# Mutations in a minibinder designed against a putative 3-hydroxyacyl-CoA dehydrogenase

Target sequence: MINDFQQANMRLKFCEKPVVTAPAGMTLGGGCEIAMHGARCQPAAETYIGLVEVGAGVIPAGGGTKELMVRVTEGIPMGVVEQGLNLQGFFGKVFENIGMAKVATSAEEAKELGYVRKTDGISINRDQQLNDAKQIVLGLSKFYKPPKPALVPVMGENFRGICEAVLYNMRHGNYISDYDVHIARKLGHIISGGDCAEGTTVTEQELLDLEREAFLSLCGEQKTQDRIMSLLSTGKPLRN

Starting binder sequence: GFTLSIVIAVDDDVVVIQFTLDDDGDDVDVTVDDDDDVDVTVDIDPDGTVYVTIDGDNISVVAFF

Structure prediction before any mutation:
């Protein structure tokens, strides 16, 4: 169940013991979501990393959307937000990375896209990746405290309005299909924080609830089922 | 292929849970490497969910590959 997957990743993130995730190879979709929920990530340098779920007709619902939202707002003082900082650039990046299914082709690019944190490591020698991860986790162990749950300031309806303008231009230019627009609207609802006022703060669990709602809604749609069936039978994405 | 290692420190000991997907994508292999002083149990449900317990603490990893 998708809720069980969400909660498993939250247990990794909030574990009282330090956890390091060390991905290598094609770290896509759910694998990327797991990799994002450790205290640290230690990818191999040539790892492909990305949240690609829109290609299957859904959105990242294991906490990948939520975690990117946490990461792009991390370090912004709430007083600056209350004084009117425009958050659309931060959340626009989340919308673009997920909506376009951007895949980093290296761990260094993954830091730029937000799938890997700037403070995470990179293992140049893949044969040493596991040893690197062990050293990191032992280095964390002595005084480790799990992170505090994040509170994310969101834009509400104003973000969805921005999404509509972007989606209109992309659809009119034939960059995306009608179903891509539909999926992206579901994604924009999550990133907006849902039905709330601009400046509202939301919890990580509230964002997970929005992810799960969008995921289950899309899973019930024939065009999503067709995309999933195409991937299972041919290994190739269907653009419907 | 795909490899994901989940590396957990328990005091001075380390537990490694590794998921591997072969290039043909047929099977997901799950391996656990632990120190002798750490009690690790792994339970794999028929639906593919993997549960890991370390010294009685619940650490769940759901793997749908």
């Amino acid at each position: 169940m998708i809720n069980d997957f969400q909660q498993a990743n939250m247990r990794l993130k909030f574990c009282e013991k330090p956890v390091v995730t060390a991905p290598a190879g094609m770290t896509l979709g759910g694998g990327c979501e797991i990799a994002m929920h450790g205290a640290r990530c230690q990818p191999a340098a040539e790892t492909y990393i990305g949240l690609v779920e829109v290609g299957a007709g859904v959105i990242p619902a294991g906490g990948g959307t939520k975690e990117l939202m946490v990461r792009v707002t991390e370090g912004i003082p709430m007083g600056v937000v209350e004084q009117g900082l425009n958050l659309q650039g931060f959340f626009g990046k989340v919308f673009e990375n997920i909506g376009m299914a951007k895949v980093a082709t290296s761990a260094e690019e993954a830091k730029e896209l937000g799938y890997v944190r700037k403070t995470d490591g990179i293992s140049i020698n893949r044969d040493q990746q596991l040893n690197d991860a062990k050293q990191i986790v032992l280095g964390l162990s002595k005084f480790y405290k799990p992170p505090k749950p994040a509170l994310v300031p969101v834009m509400g309806e104003n973000f969805r309005g921005i999404c509509e303008a972007v989606l209109y231009n992309m659809r009119h230019g034939n960059y995306i299909s009608d179903y891509d627009v539909h999926i992206a609207r579901k994604l924009g609802h999550i990133i907006s924080g849902g039905d709330c006022a601009e400046g509202t703060t939301v919890t990580e669990q509230e964002l997970l609830d929005l992810e799960r709602e969008a995921f289950l809604s899309l899973c019930g749609e024939q065009k999503t089922q067709d995309r999933i069936m195409s991937l299972l039978s041919t290994g190739k994405p269907l653009r419907n | 292929g795909f490899t994901l290692s989940i590396v957990i420190a328990v005091d001075d000991d380390v537990v490694v849970i590794q998921f591997t997907l072969d290039d043909d994508g047929d099977d997901v292999d799950v391996t656990v490497d632990d120190d002798d002083d750490v009690d690790v149990t792994v339970d794999i449900d028929p639906d593919g969910t993997v549960y890991v317990t370390i010294d009685g603490d619940n650490i769940s990893v759901v793997a749908f590959f």

The target was a putative 3-hydroxyacyl-CoA dehydrogenase from Syntrophaceae bacterium PtaB.Bin038, possibly a single domain of it. The first strand of the 65-residue binder ran alongside target residues P18 to M26, joined to them by backbone hydrogen bonds. Binder side chains reached target helices on either side, with L12 and I34 on one face and L130, K134 and V137 on the other.

All structures and binding effects described here were inferred by computation, not observed. Each design was compared with the parent sequence, meaning the best sequence up to that point.

## 1. V14->I and D57->N

Together, V14->I and D57->N left predicted binding essentially unchanged. On the binder's second strand, isoleucine rested against target K134 and L138, as valine had. On the sixth strand, neutral N57 gave up the salt bridge to target K17, but binder D11 formed one instead, which may have compensated. The starting sequence remained the parent.

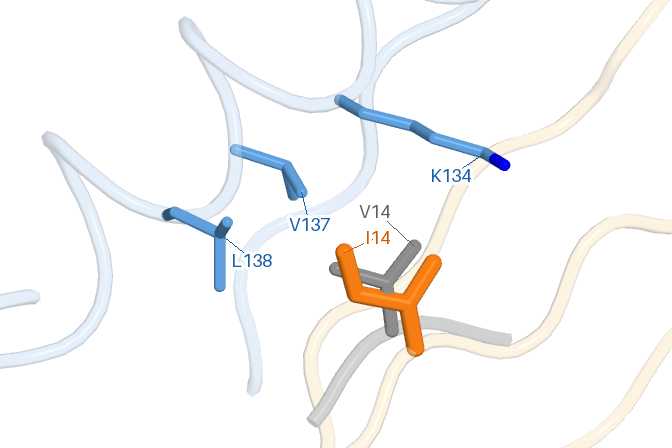
V14->I beside target K134, V137 and L138, with the old side chain in gray, the new one in orange and target residues in blue. Each close-up shows one of several predicted models, with close polar atoms joined by dashes; some don't hold up in repeat predictions, and the text doesn't count them.

## 2. L4->I

The mutation L4->I had no appreciable predicted effect on binding. This first-strand side chain kept its contacts with target P23 and I34 and also reached A35. The site seemed to accept either hydrophobic isomer, and the parent sequence was retained.

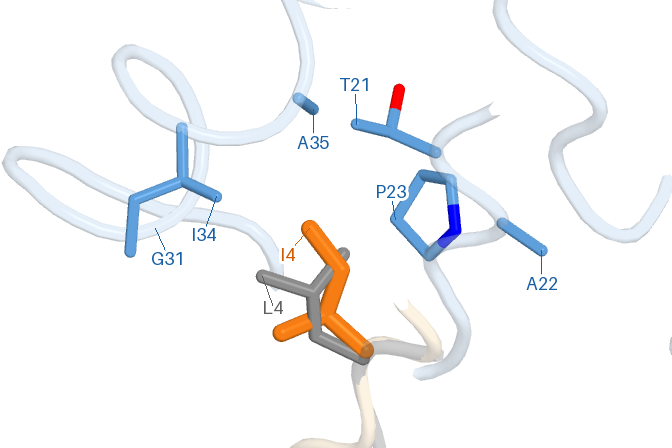
L4->I among target P23, I34, A35 and nearby residues.

## 3. I6->T and I59->W

Combining I6->T with I59->W gave a large predicted loss, and both were discarded. Binder I6 had leaned on target L12, whereas the smaller, more polar threonine only grazed L12, V19 and V20. On the sixth strand, tryptophan extended the contact with target C15 to L12 and V19. Binder D11 also lost its hydrogen bond to target S141. Poorer hydrophobic packing or crowding by the large ring could have been responsible.

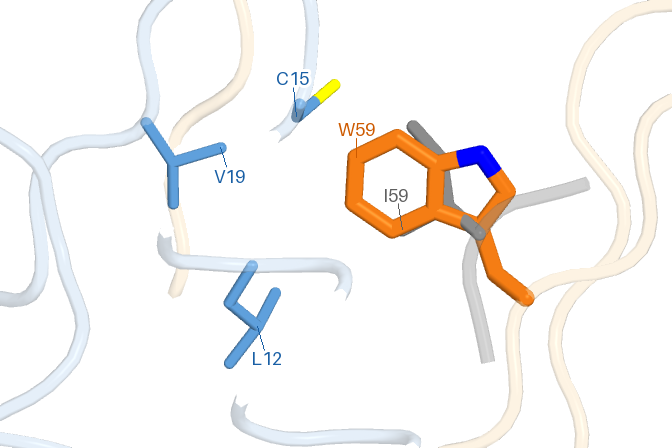
I59->W beside target L12, C15 and V19.

## 4. A9->V and V61->Q

A9->V with V61->Q was predicted to weaken binding and was not kept. Near the end of the first strand, V9 still touched target V137 but lost alanine's packing and backbone hydrogen bond with target P18. Polar Q61, on the sixth strand, left target L12 and only brushed D4, F5 and A8. Binder I59 and V62 lost their contacts with target C15 and F5, respectively. Either mutation could have caused the decline.

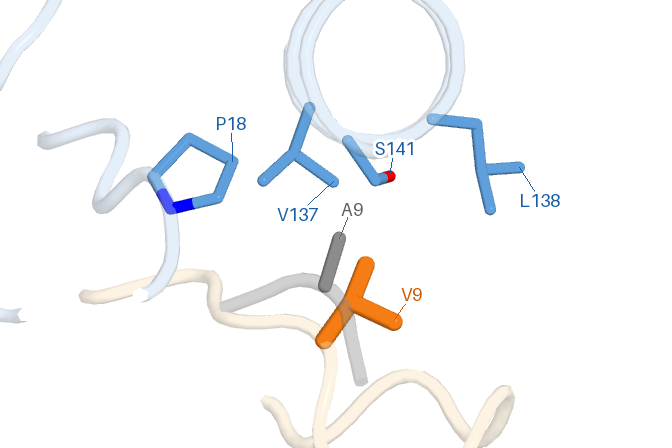
A9->V with target P18, V137, L138 and S141.

## 5. G1->I and L4->T

A large predicted loss followed G1->I and L4->T, and the pair was dropped. In the parent sequence, G1 had made a backbone hydrogen bond with target M26, and L4 had lain against target P23 and I34. The mutant could not be placed reliably on the target, so its contacts were unknown. Added bulk at the terminus and a polar group at a hydrophobic site were both plausible causes.

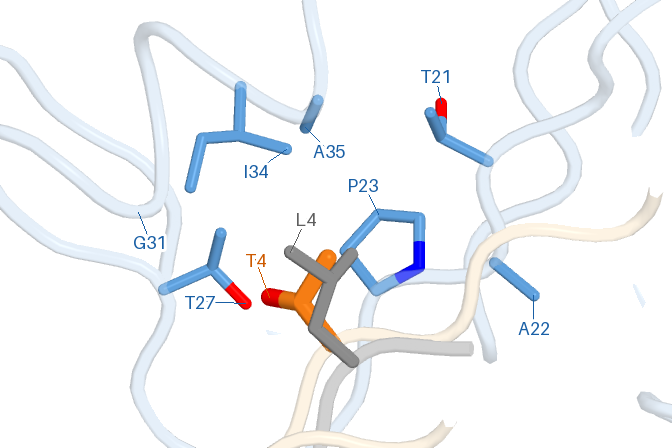
L4->T near target P23, I34 and surrounding residues.

## 6. S5->D and A9->L

Predicted binding stayed about level with S5->D and A9->L. In the middle of the first strand, D5 preserved the backbone hydrogen bond to target A22 and added contact with target L130. Leucine lost the backbone bond to target P18 and only skimmed the neighboring residues, and the bond from binder D11 to target S141 disappeared. New contacts, from binder I6 to target I34 and binder Y51 to target D4, may have offset these losses. Neither mutation was adopted.

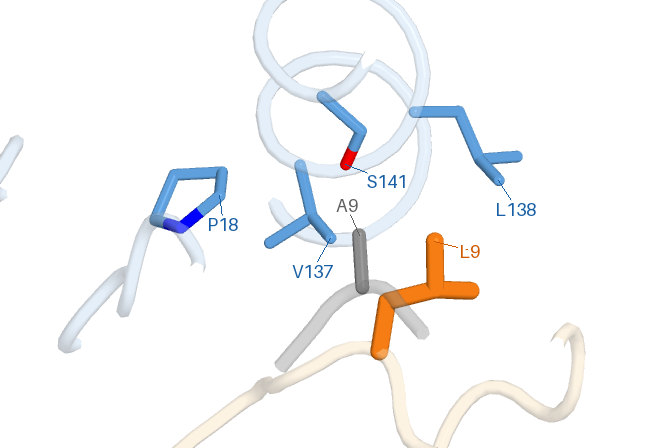
A9->L near target P18, V137, L138 and S141.

## 7. D12->N

D12->N produced neither a predicted gain nor a loss. This binder loop residue lay at the fringe of target L138 in both forms, so its charge apparently mattered little. The parent sequence stood.

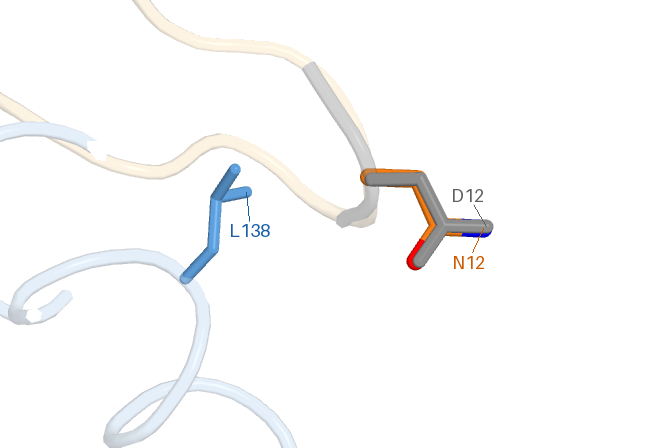
D12->N next to target L138.

## 8. D13->R and V16->I

The second-strand mutations D13->R and V16->I made little difference to predicted binding and were set aside. Despite the charge reversal, binder position 13 remained only marginally in contact with target L138. The longer I16 kept target L130 and reached K134. That target lysine gained a salt bridge with binder D33 but lost contact with binder V14, suggesting a reshuffling with no net benefit.

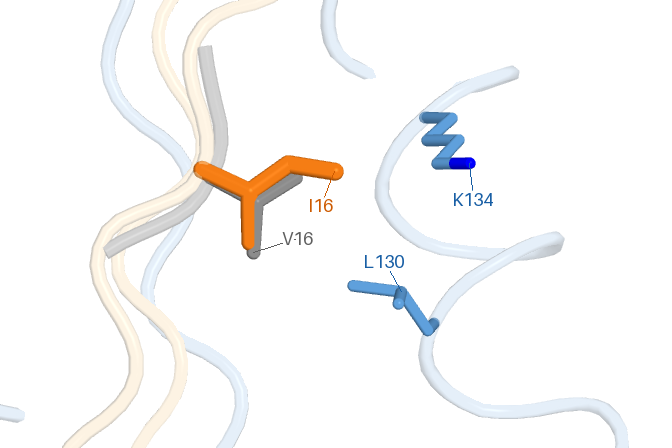
V16->I beside target L130 and K134.

## 9. D11->A and V61->K

The design carrying D11->A and V61->K showed a predicted loss and was not pursued. Alanine lost the binder loop's hydrogen bond to target S141, although design 6 had tolerated that loss. Lysine abandoned valine's contact with target L12 and lay against target R11, bringing positive charges together. This repulsion was a plausible cause, but it was not tested alone.

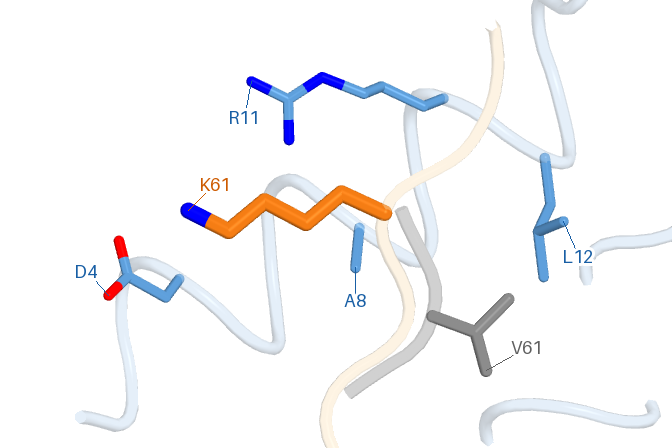
V61->K among target D4, A8, R11 and L12.

## 10. V7->Y and I8->M

V7->Y and I8->M were predicted to weaken binding greatly, leaving the parent sequence in place. Binder V7 had made a backbone hydrogen bond with target V20 while nestling against target A133, K134 and V137, and binder I8 had covered target V19. No dependable bound arrangement emerged for the mutant. Tyrosine may have been too large for the valine site, or flexible methionine may have supported the strand less well.

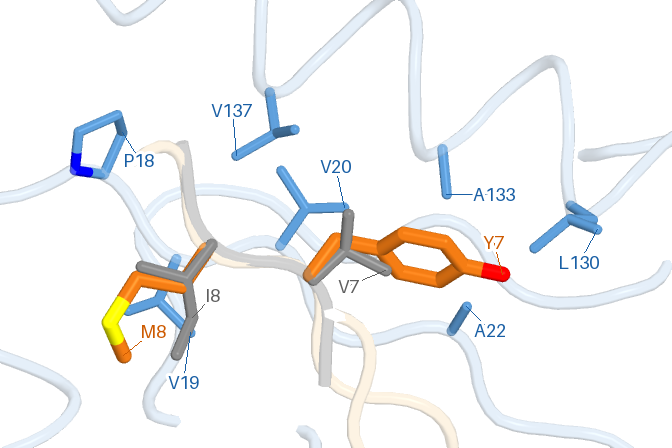
V7->Y and I8->M with target V19, V20, A133, V137 and nearby residues.

## 11. S5->N and A9->L

With S5->N and A9->L, predicted binding was comparable to that of the parent sequence, which was kept. Like aspartate in design 6, N5 held the backbone bond to target A22 and touched L130. L9 settled against target L138, while the binder's hydrogen bonds to target P18 and S141 were again lost. Added side-chain packing may have balanced the missing bonds.

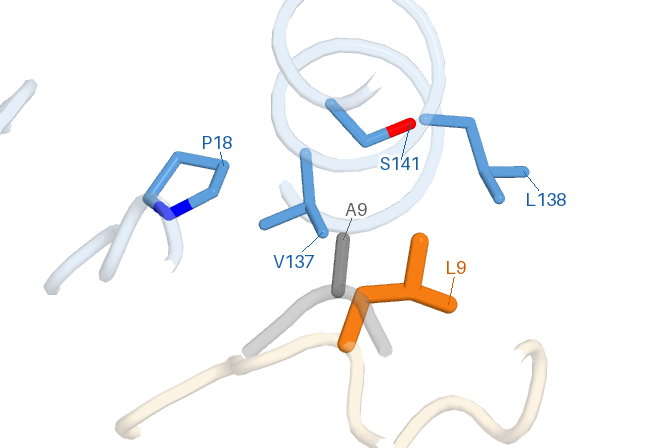
A9->L alongside target P18, V137, L138 and S141.

## 12. D57->L

D57->L was predicted to strengthen binding, and this design became the parent sequence. The sixth-strand aspartate had formed a salt bridge with target K17, whereas leucine made only glancing contact with target C15 and K17. These contacts did not explain the gain. Leucine may have suited the strand better or cost less to shield from water, which would fit the lack of a gain when polar asparagine was tried in design 1.

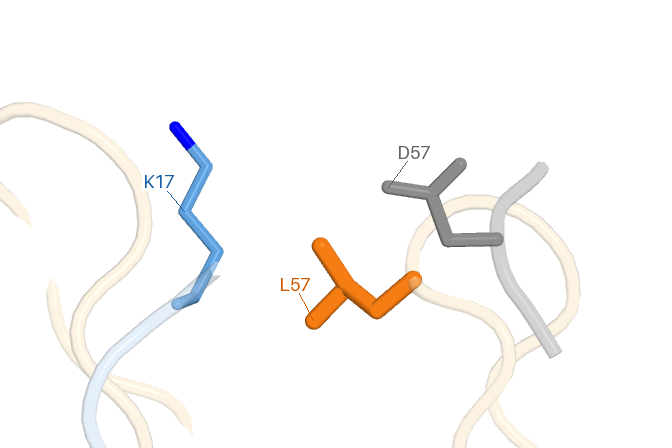
D57->L beside target K17.

## 13. F2->M and A63->P

Adding F2->M and A63->P yielded a predicted gain, and both joined D57->L in the parent sequence. At the start of the first strand, methionine lay against target M26 and T27, as phenylalanine had. Position 63, in the binder's C-terminal loop, made no lasting target contact before or after. Elsewhere, binder F64 reached target F215, I6 reached target I34 and L57 settled against target K17, although binder I59 and V62 each gave up some packing. Proline may have stiffened the tail in a useful position, but its effect was not separated from that of methionine.

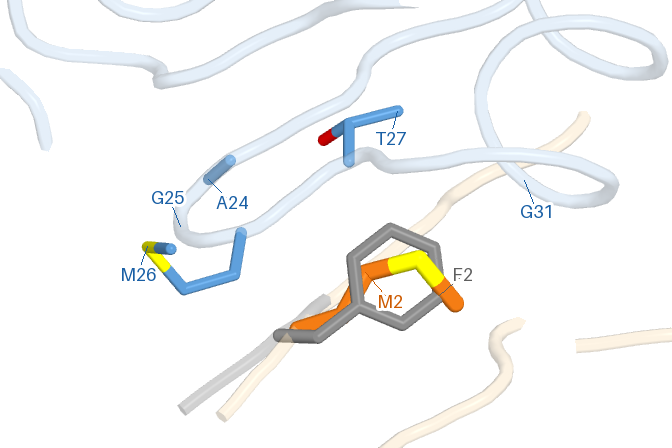
F2->M near target A24, G25, M26, T27 and G31.

## 14. A9->R

A9->R left predicted binding much as it was and was not carried forward. Arginine retained the backbone bond to target P18 and the contacts with V137 and L138, and it added hydrogen bonds to the target backbone at L138 and L140. Binder D11 lost its bond to target S141, so one set of polar contacts may simply have replaced another.

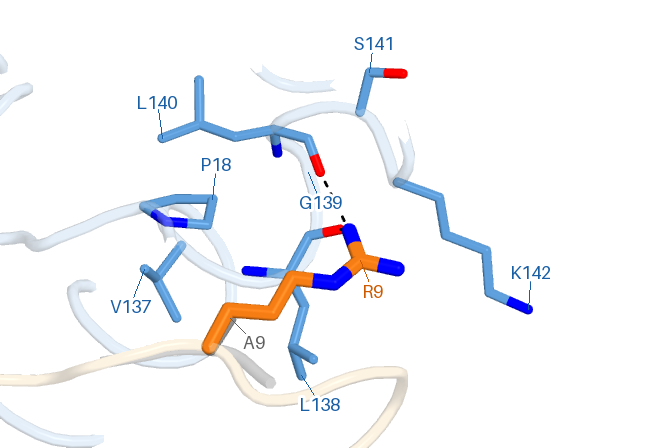
A9->R with target P18 and the stretch from V137 to K142.

## 15. I6->F

On its own, I6->F caused a predicted loss, so isoleucine stayed. In the parent sequence, binder I6 touched target I34, and the ring extended this to target L12, V19 and T21. Meanwhile, binder A9 lost contact with target L138. The broader contact did not help, perhaps because the rigid ring fitted poorly between the paired strands and the target helices.

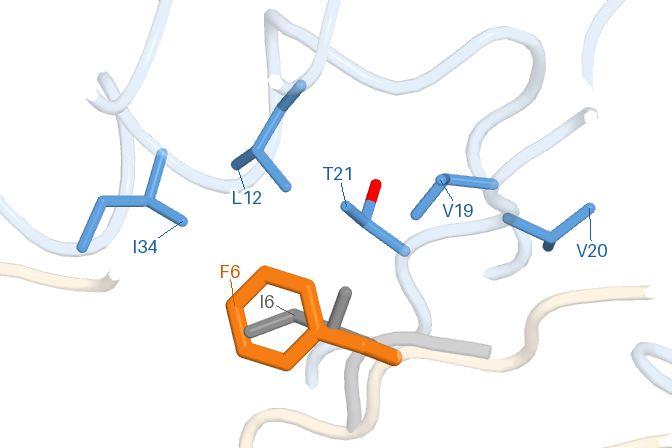
I6->F among target L12, V19, V20, T21 and I34.

## 16. S5->N and F65->Q

Predicted binding weakened with S5->N and F65->Q, and neither was retained. N5 behaved as in design 11, keeping the bond to target A22 and touching L130. The binder's terminal F65 had rested on target G31 and I34, but glutamine found no stable partner. Losing this hydrophobic contact was the likelier cause, since N5 had been tolerated earlier, albeit in a different background.

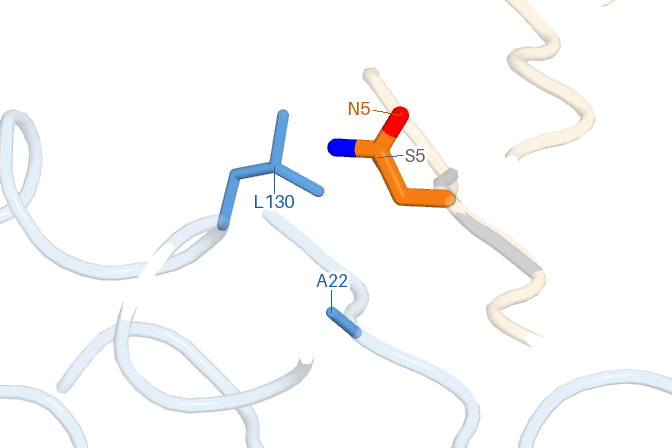
S5->N beside target A22 and L130.

## 17. T3->I and A9->L

T3->I with A9->L brought a large predicted loss and was rejected. In the first strand, I3 kept threonine's backbone bond to target A24. L9 still touched target V137 and L138, but the binder's hydrogen bonds to target P18 and S141 were lost. The same bonds had been lost without penalty in designs 6 and 11, so the contacts did not account for the size of the drop. Removal of the threonine hydroxyl or the changed background may have mattered.

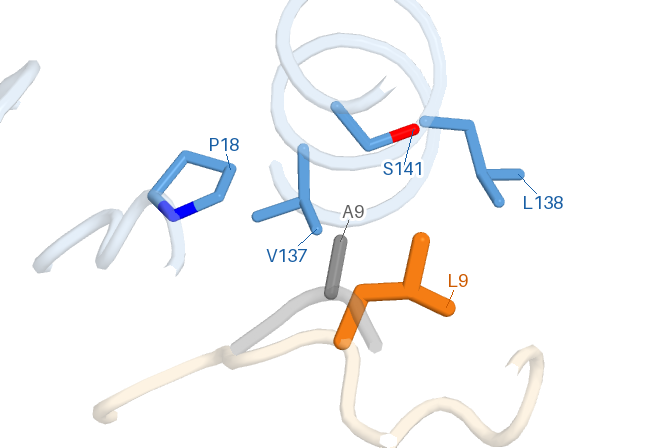
A9->L adjacent to target P18, V137, L138 and S141.

## Final sequence and preferences of the target

Design 13 was the best overall. It carried F2->M, D57->L and A63->P, with a confidently modelled interface and a large predicted gain over the start.

Final binder sequence: GMTLSIVIAVDDDVVVIQFTLDDDGDDVDVTVDDDDDVDVTVDIDPDGTVYVTIDGLNISVVPFF

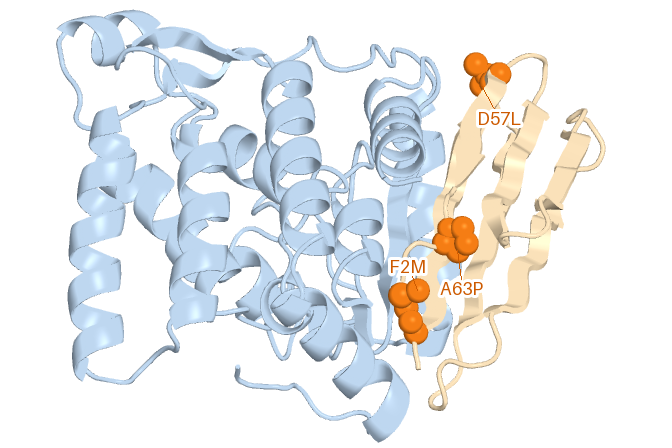
The final complex, with the target in pale blue, the binder in pale orange and side chains that differ from the start as orange spheres.

The predictions favored a binder strand whose residues 1, 3, 5, 7 and 9 paired through the backbone with target M26, A24, A22, V20 and P18. Moderately sized hydrophobic side chains suited this strand: leucine or isoleucine at position 4 and isoleucine at 6 facing target I34, valine at 7 against target A133, K134 and V137, and isoleucine at 8 over target V19. Binder V14 and V16 extended the packing to target L138 and L130. Positions 5, 9, 12 and 13 accepted some variation without a predicted gain.

Toward the C terminus, the predictions favored leucine over aspartate at binder position 57, and P63 in combination with M2. They also supported keeping V61, along with the aromatic tail that placed F64 against target F5 and F215 and F65 against target G31 and I34.

The clearest mutation to avoid was phenylalanine at binder position 6. From paired mutations only, the predictions also argued against threonine at 4 or 6, bulky residues at 1, 7 or 59, isoleucine at 3, glutamine at 61 or 65, and a positive charge beside target R11.